Substitutions in a minibinder against a thioredoxin family protein

The target is a thioredoxin family protein from Cytophagales.

Target sequence: MFGLFRKDDSVKIIDRVWLSTPAKWNACVAMLKANPACLFIAWFEDTSLQLKSLLGNEAPVFLANEVNYVNGRLVMMVEHYPLAQTEQDFFKRLQLREVPVLSALDEPLFMQFGGERTVELMKKLGMGEDEILGHDLITSSIRRAQQKISRSVKVEQKAPSQEKWFALNFRN

Starting binder sequence: MDEEKRRYIRYLLDRLAERGRIPRDEALIEEIIELILEMDEEGSHLALFVLVHHAKGAGIEVDDAKIREMVGE

Folding the sequences together gives this model.
Amino acid sequence: MFGLFRKDDSVKIIDRVWLSTPAKWNACVAMLKANPACLFIAWFEDTSLQLKSLLGNEAPVFLANEVNYVNGRLVMMVEHYPLAQTEQDFFKRLQLREVPVLSALDEPLFMQFGGERTVELMKKLGMGEDEILGHDLITSSIRRAQQKISRSVKVEQKAPSQEKWFALNFRN
Amino acid sequence: MDEEKRRYIRYLLDRLAERGRIPRDEALIEEIIELILEMDEEGSHLALFVLVHHAKGAGIEVDDAKIREMVGE
Repeated sequence: MFGLFRKDDSVKIIDRVWLSTPAKWNACVAMLKANPACLFIAWFEDTSLQLKSLLGNEAPVFLANEVNYVNGRLVMMVEHYPLAQTEQDFFKRLQLREVPVLSALDEPLFMQFGGERTVELMKKLGMGEDEILGHDLITSSIRRAQQKISRSVKVEQKAPSQEKWFALNFRN
Repeated sequence: MDEEKRRYIRYLLDRLAERGRIPRDEALIEEIIELILEMDEEGSHLALFVLVHHAKGAGIEVDDAKIREMVGE
């Protein structure tokens, strides 16, 4: 029984949040140009298809279940999974210590927790559509939302899109 | 706690208006304050950090420790 020297083994999330999905995708185009060896990973099939339609079928866009190792490549998650434990299990399986996650306020996860009103706020403040939000307290906010979602899910049903995932699993 | 949060939000908005980043318009400022305070906890924390992000971009000094205290971090 040794709790005194155990380290927190949670993988660190580096959130980058855009106002809209189109703004996020444009940033992904720029990221691929800057680093052709990056690896874009999606949770949902519909997300992967959207990004491939923009980047091309040869672009390094994969579903999480298709990736078993990263071999030193820069991993970019192109969305959150609604359940944080699913994310952590995947990141630990890949032996990642720190993971960038790219989000947009118009994604269903954010629409559950103030995304529309936050976009309204950004517009009232005169902020541009290419603004990128990132802060460890934003990461904490997303984690709290994921915890709230997880309390509502008894037997998870898989879905081809984030929108359908919420329709099947989240009754709040 | 909502009174302290309201006061700091107002402070940042006043600084933004002084710097020409938002109009000097009392009705607009009150709209923004109410928009933030009407959100649930997760949304209001996100909105607060949007405001802080914008304020820092305008060169306004923001006390990160105070922000963490207001959101229970």

All structures and binding effects described here are computed predictions, and none has been measured.

(1) With L28V+E42K, the predicted association of the binder with the target seems to hold. Binder Leu28 and Glu42, both in helix 2, lie against target Lys124 and Phe113 respectively, and neither replacement keeps a steady contact. These contacts appear dispensable, or offset by small gains elsewhere. The starting design remains the running best.

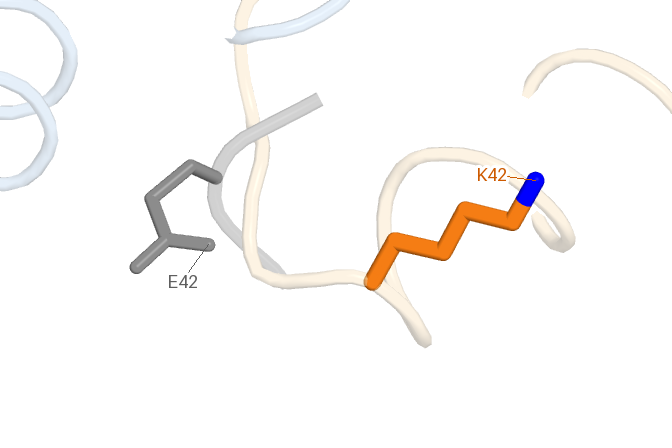
E42K, with the old binder laid onto the new pose and no target residue near enough to draw; close-ups show old side chains in gray, new ones in orange and target residues in blue. Throughout, dashed lines are the polar contacts of just the one model drawn; the discussion ignores those that don't recur across predictions.

(2) If the binder undergoes H45L+L51V, its complex with the target is predicted to form more readily. In helix 3, His45 only grazes target Ser141 and Arg144, whereas leucine settles against both, plausibly using the aliphatic stretch of the arginine. At binder position 51, the shorter valine trades target Leu125 for Leu121. Either substitution could supply the gain, and both are carried forward in the new running best.

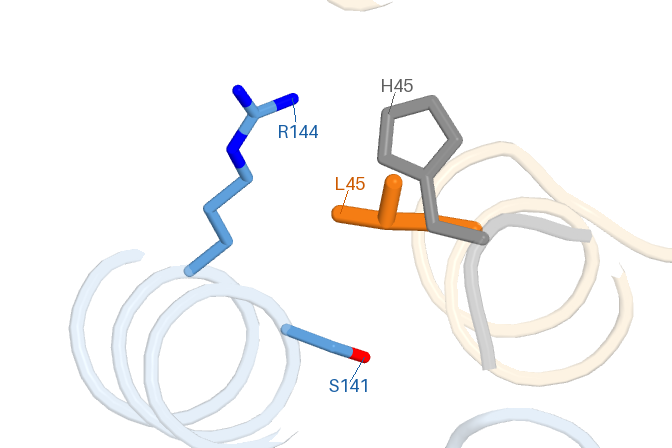
H45L with target Ser141 and Arg144.

(3) Compared with the running best, S44D+H53M is computed to be negative for binding. Binder Ser44, in a loop, has no steady partner, while aspartate meets target Gly114 and forms a salt bridge with Arg117. In helix 3, Met53 keeps target Leu133 and reaches Gly134 and His135, but loses the histidine's hydrogen bond to Glu131. That polar loss may outweigh the new salt bridge.

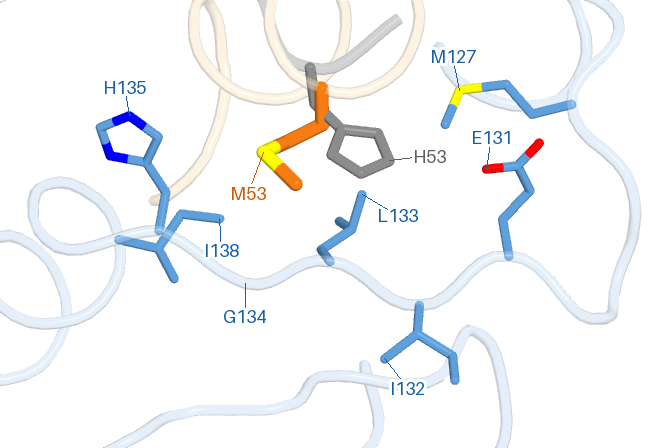
H53M with target Met127, Glu131, Ile132, Leu133, Gly134, His135 and Ile138.

(4) The pair M39I+E42Y is predicted to leave the interaction with the target essentially unchanged. In helix 2, Ile39 adds target Thr118 and Leu121 to the methionine's contact with Arg117. Tyr42 lies along target Gln112, Phe113 and Gly114, giving up the glutamate's salt bridge with Lys148 and backbone hydrogen bond to Ser141. Added packing may balance the lost polar contacts, and the running best stands.

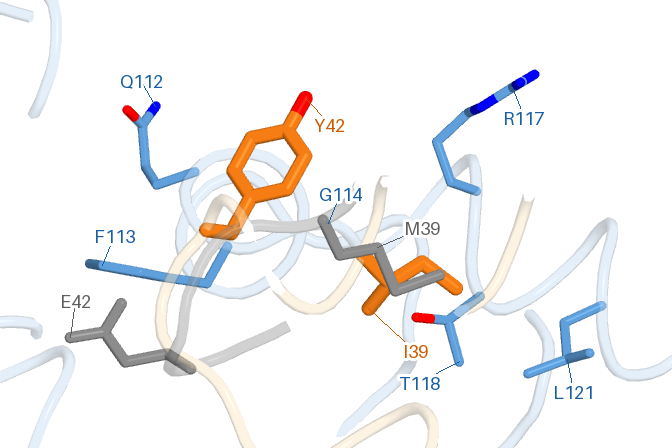
M39I+E42Y with target Gln112, Phe113, Gly114, Arg117, Thr118 and Leu121, the old binder laid onto the new pose.

(5) With R21I+E38W, the modelled association deteriorates sharply. Binder loop position 21 hardly reaches target Leu125 with either side chain. Glu38, in helix 2, holds target Arg117 through a salt bridge and a backbone hydrogen bond, whereas the bulky, uncharged tryptophan only brushes it. Losing this charge pair is the likelier cause, although the substitutions are not separated.

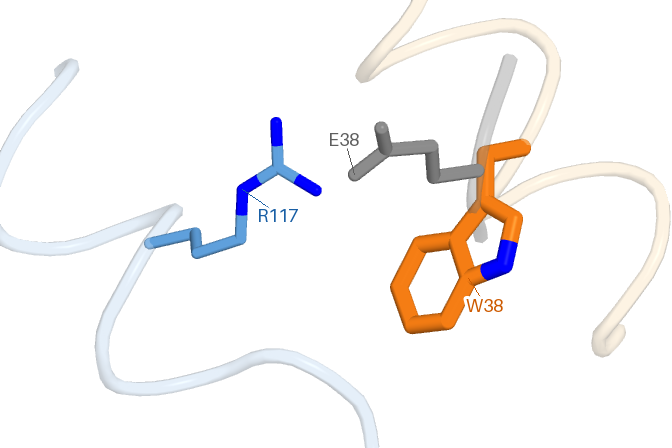
E38W with target Arg117, the old binder laid onto the new pose.

(6) If the binder receives E41R+F49L, the complex is expected to form more readily. Arg41, in helix 2, loses the glutamate's salt bridge to target Arg144 and finds no steady partner, while binder Glu42 now pairs with target Arg117. In helix 3, Leu49 retains the phenylalanine's contacts with target Leu137 and Ile138 and adds His135. A smaller hydrophobic residue may fit better here, but the rearranged charges could also contribute. Both substitutions join the running best.

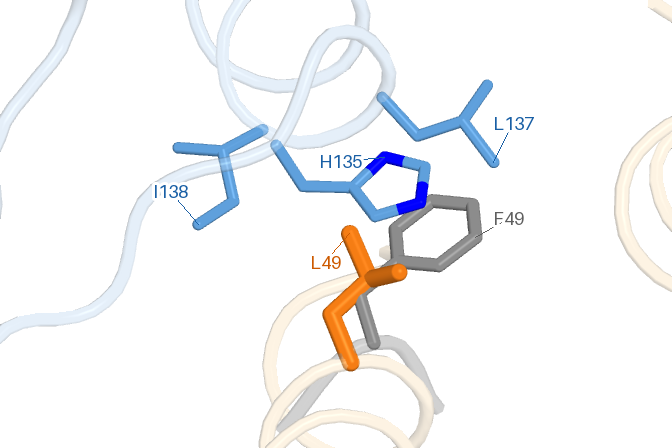
F49L with target His135, Leu137 and Ile138.

(7) Against this new running best, H53M+H54M is computed to be negative for binding. The two helix 3 histidines donate hydrogen bonds, His53 to target Glu131 and His54 to the backbone of Leu125. The methionines stay beside target Leu133 and Leu125 respectively, but lose both bonds and their contacts with Met127. Hydrophobic contact alone seems insufficient across this pair of positions.

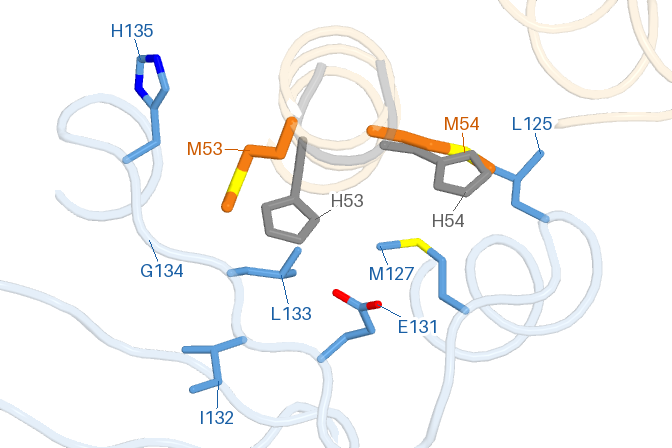
H53M+H54M with target Leu125, Met127, Glu131, Ile132, Leu133, Gly134 and His135.

(8) The pair L35E+H53M weakens the predicted interaction. Binder Leu35, in helix 2, rests on target Arg117 and Leu121; glutamate forms a salt bridge with the former but abandons the latter. Met53 again lacks the bond to target Glu131. Its presence in three weaker candidates points to a cost at this position, though losing the leucine's hydrophobic contact may add to it.

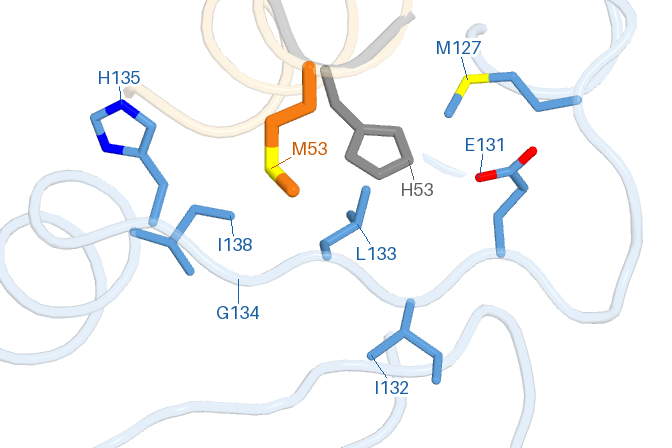
H53M with target Met127, Glu131, Ile132, Leu133, Gly134, His135 and Ile138.

(9) With L35F+L45N, the predicted association deteriorates greatly. Phe35 keeps the same target partners, Arg117 and Leu121. In the running best, binder Leu45 touches target Leu137 and makes a backbone hydrogen bond to Ser141; the polar asparagine loses both and merely skims Ser141 and Arg144. Position 45 is therefore the stronger suspect, although a poor fit of the phenylalanine ring cannot be excluded.

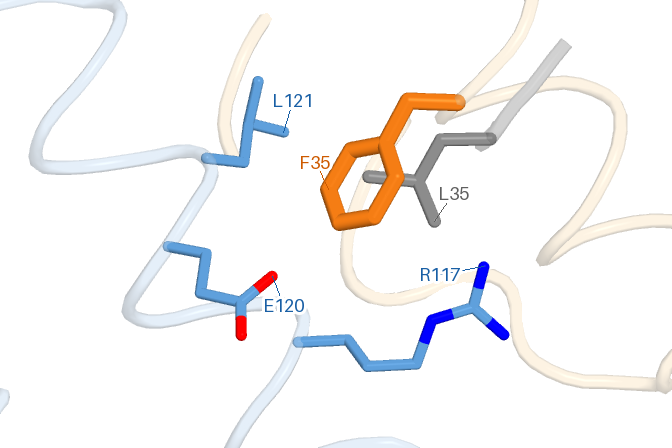
L35F with target Arg117, Glu120 and Leu121.

(10) If the binder undergoes A47I+R68K, the complex is predicted to form far less readily. In helix 4, Lys68 preserves the salt bridge with target Asp136 and adds contact with Leu137. In helix 3, Ile47 presses on target Thr118 and Leu121, which alanine scarcely reaches, while binder Leu35 and Val50 both lose Leu121. The branched side chain may crowd its neighbours off this patch.

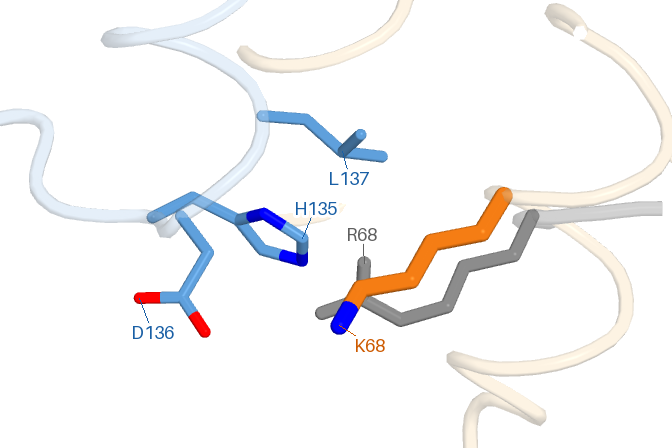
R68K with target His135, Asp136 and Leu137.

(11) Relative to the running best, R21M+R68H is computed to be flat for binding. Met21, like the arginine, stays at the margin of target Leu125. His68 replaces the salt bridge to target Asp136 with a hydrogen bond and also touches Leu137. A full positive charge thus seems unnecessary here, and this tolerance strengthens the suspicion that Ile47 accounts for the preceding loss.

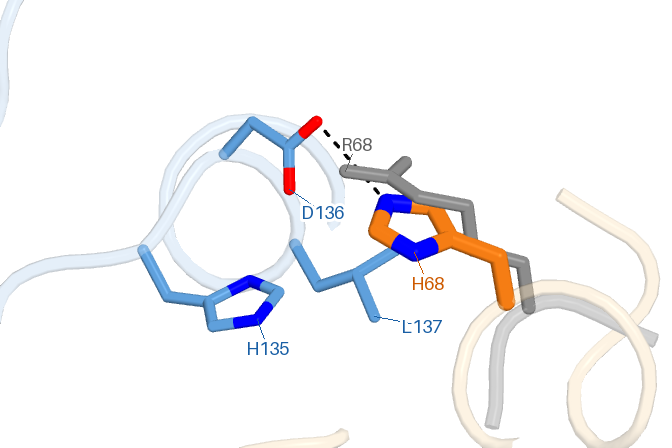
R68H with target His135, Asp136 and Leu137.

(12) The pair S44D+H54M leaves the modelled interaction about where it is. Binder Asp44 gives up the hydrogen bond that serine now makes to the backbone of target Phe113, but gains Gly114 and a salt bridge with Arg117. Met54 loses its backbone hydrogen bond yet keeps both target Leu125 and Met127. Each substitution has also accompanied Met53 in a weaker candidate, which further implicates that residue.

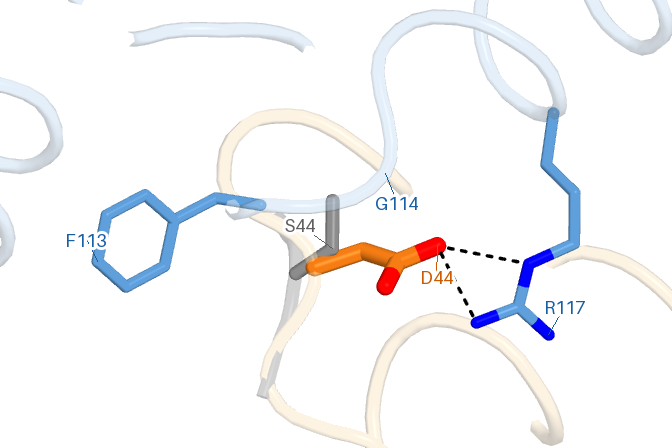
S44D with target Phe113, Gly114 and Arg117, the old binder laid onto the new pose.

(13) With E31R+L46I, the predicted association deteriorates. Arg31, in helix 2, loses the salt bridge to target Lys124, as expected between like charges. In helix 3, Leu46 nestles among target Phe110, Phe113 and Thr118, whereas isoleucine keeps Thr118 and gains Ile138 but leaves both aromatic rings. Either the charge reversal or the altered branching could be responsible.

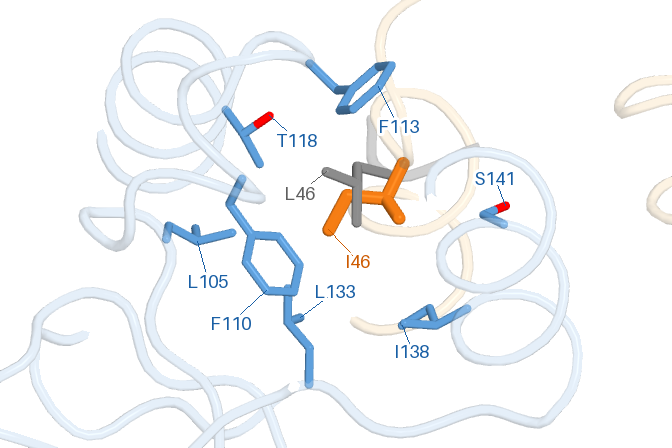
L46I with target Leu105, Phe110, Phe113, Thr118, Leu133, Ile138 and Ser141.

(14) If the binder takes E42P+L45A, the complex is expected to form much less readily. Pro42 touches target Phe113 and Ala145 but loses the Arg117 salt bridge and the backbone hydrogen bond to Lys148. Binder Gly43 and Ser44 also lose their hydrogen bonds to the target, suggesting that proline distorts this turn. Ala45, like Asn45 before it, loses target Leu137 and makes only faint contact with Ser141, so both substitutions may be costly.

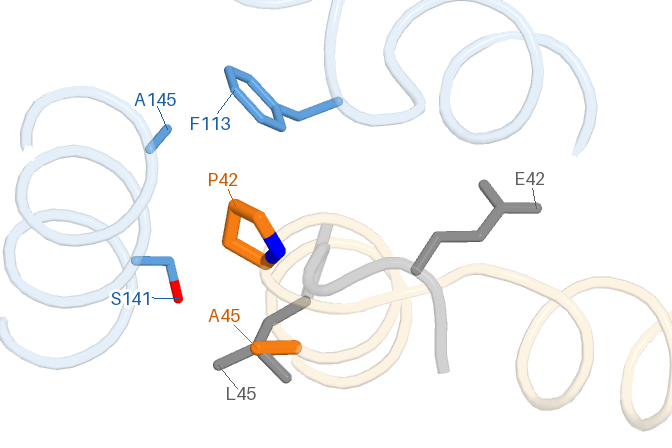
E42P+L45A with target Phe113, Ser141 and Ala145, the old binder laid onto the new pose.

(15) Set against the running best, H53Q+H54M is computed to be flat for binding. Binder Gln53 loses target Glu131 but hydrogen bonds to the backbone of Ile132 and Gly134 while staying against Leu133. Met54 retains target Leu125 and Met127. This candidate differs from the weaker H53M+H54M only at position 53, suggesting that hydrogen bonding to the target loop matters more than histidine itself.

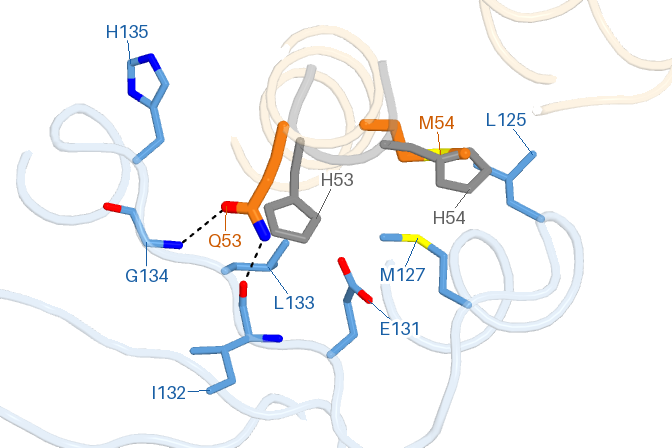
H53Q+H54M with target Leu125, Met127, Glu131, Ile132, Leu133, Gly134 and His135.

(16) The pair E42D+V51I is predicted to weaken the interaction. Binder Asp42, one methylene shorter than glutamate, loses the salt bridge with target Arg117 and the backbone bond to Lys148. Ile51, like the valine in the running best, has only marginal contact with the target. Shortened reach may matter, but lysine and tyrosine are tolerated at position 42 in earlier backgrounds, so the contacts do not settle the cause.

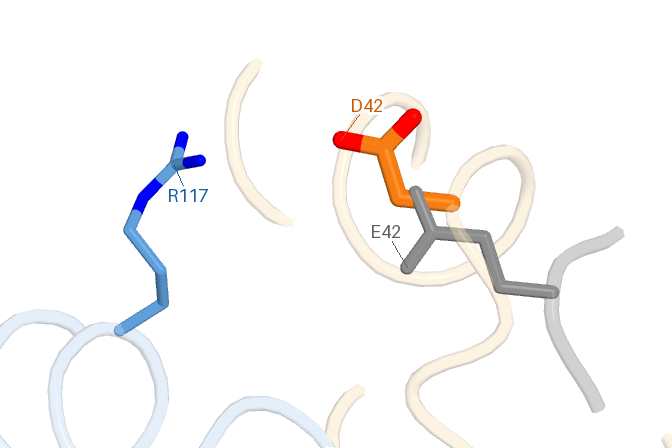
E42D with target Arg117.

The best design overall is candidate 6, which carries E41R+H45L+F49L+L51V. It is predicted to bind far better than the starting design, and its interface is modelled with confidence.

Final binder sequence: MDEEKRRYIRYLLDRLAERGRIPRDEALIEEIIELILEMDREGSLLALLVVVHHAKGAGIEVDDAKIREMVGE

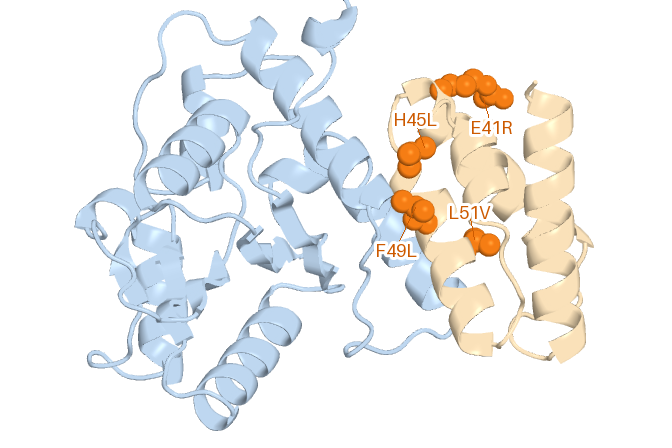
The final complex, with the target in pale blue, the binder in pale orange and side chains that differ from the start as orange spheres.

The predictions favor a binder whose helix 3 covers the target's hydrophobic surface with medium-sized aliphatic side chains. Leu45 and Leu49 meet target Leu137, Leu46 reaches Phe110 and Phe113, and Val50 sits among Leu121, Met122, Met127 and Leu133. From helix 2, Ile32 and Leu35 also cover target Leu121, and position 47 seems best kept small.

Around this core, the models favor acidic residues at binder positions 31, 38 and 42, facing target Lys124 and Arg117, although position 42 accepts some alternatives. Positions 53 and 68 suit hydrogen bond donors, directed at the target's Glu131 to Gly134 loop and at Asp136 respectively, while position 54 tolerates histidine or methionine.

Because substitutions come in pairs, most individual liabilities are inferred. Methionine at binder position 53 is the best supported. The largest predicted losses also argue against asparagine or alanine at 45, added bulk at 47, tryptophan at 38 and proline at 42.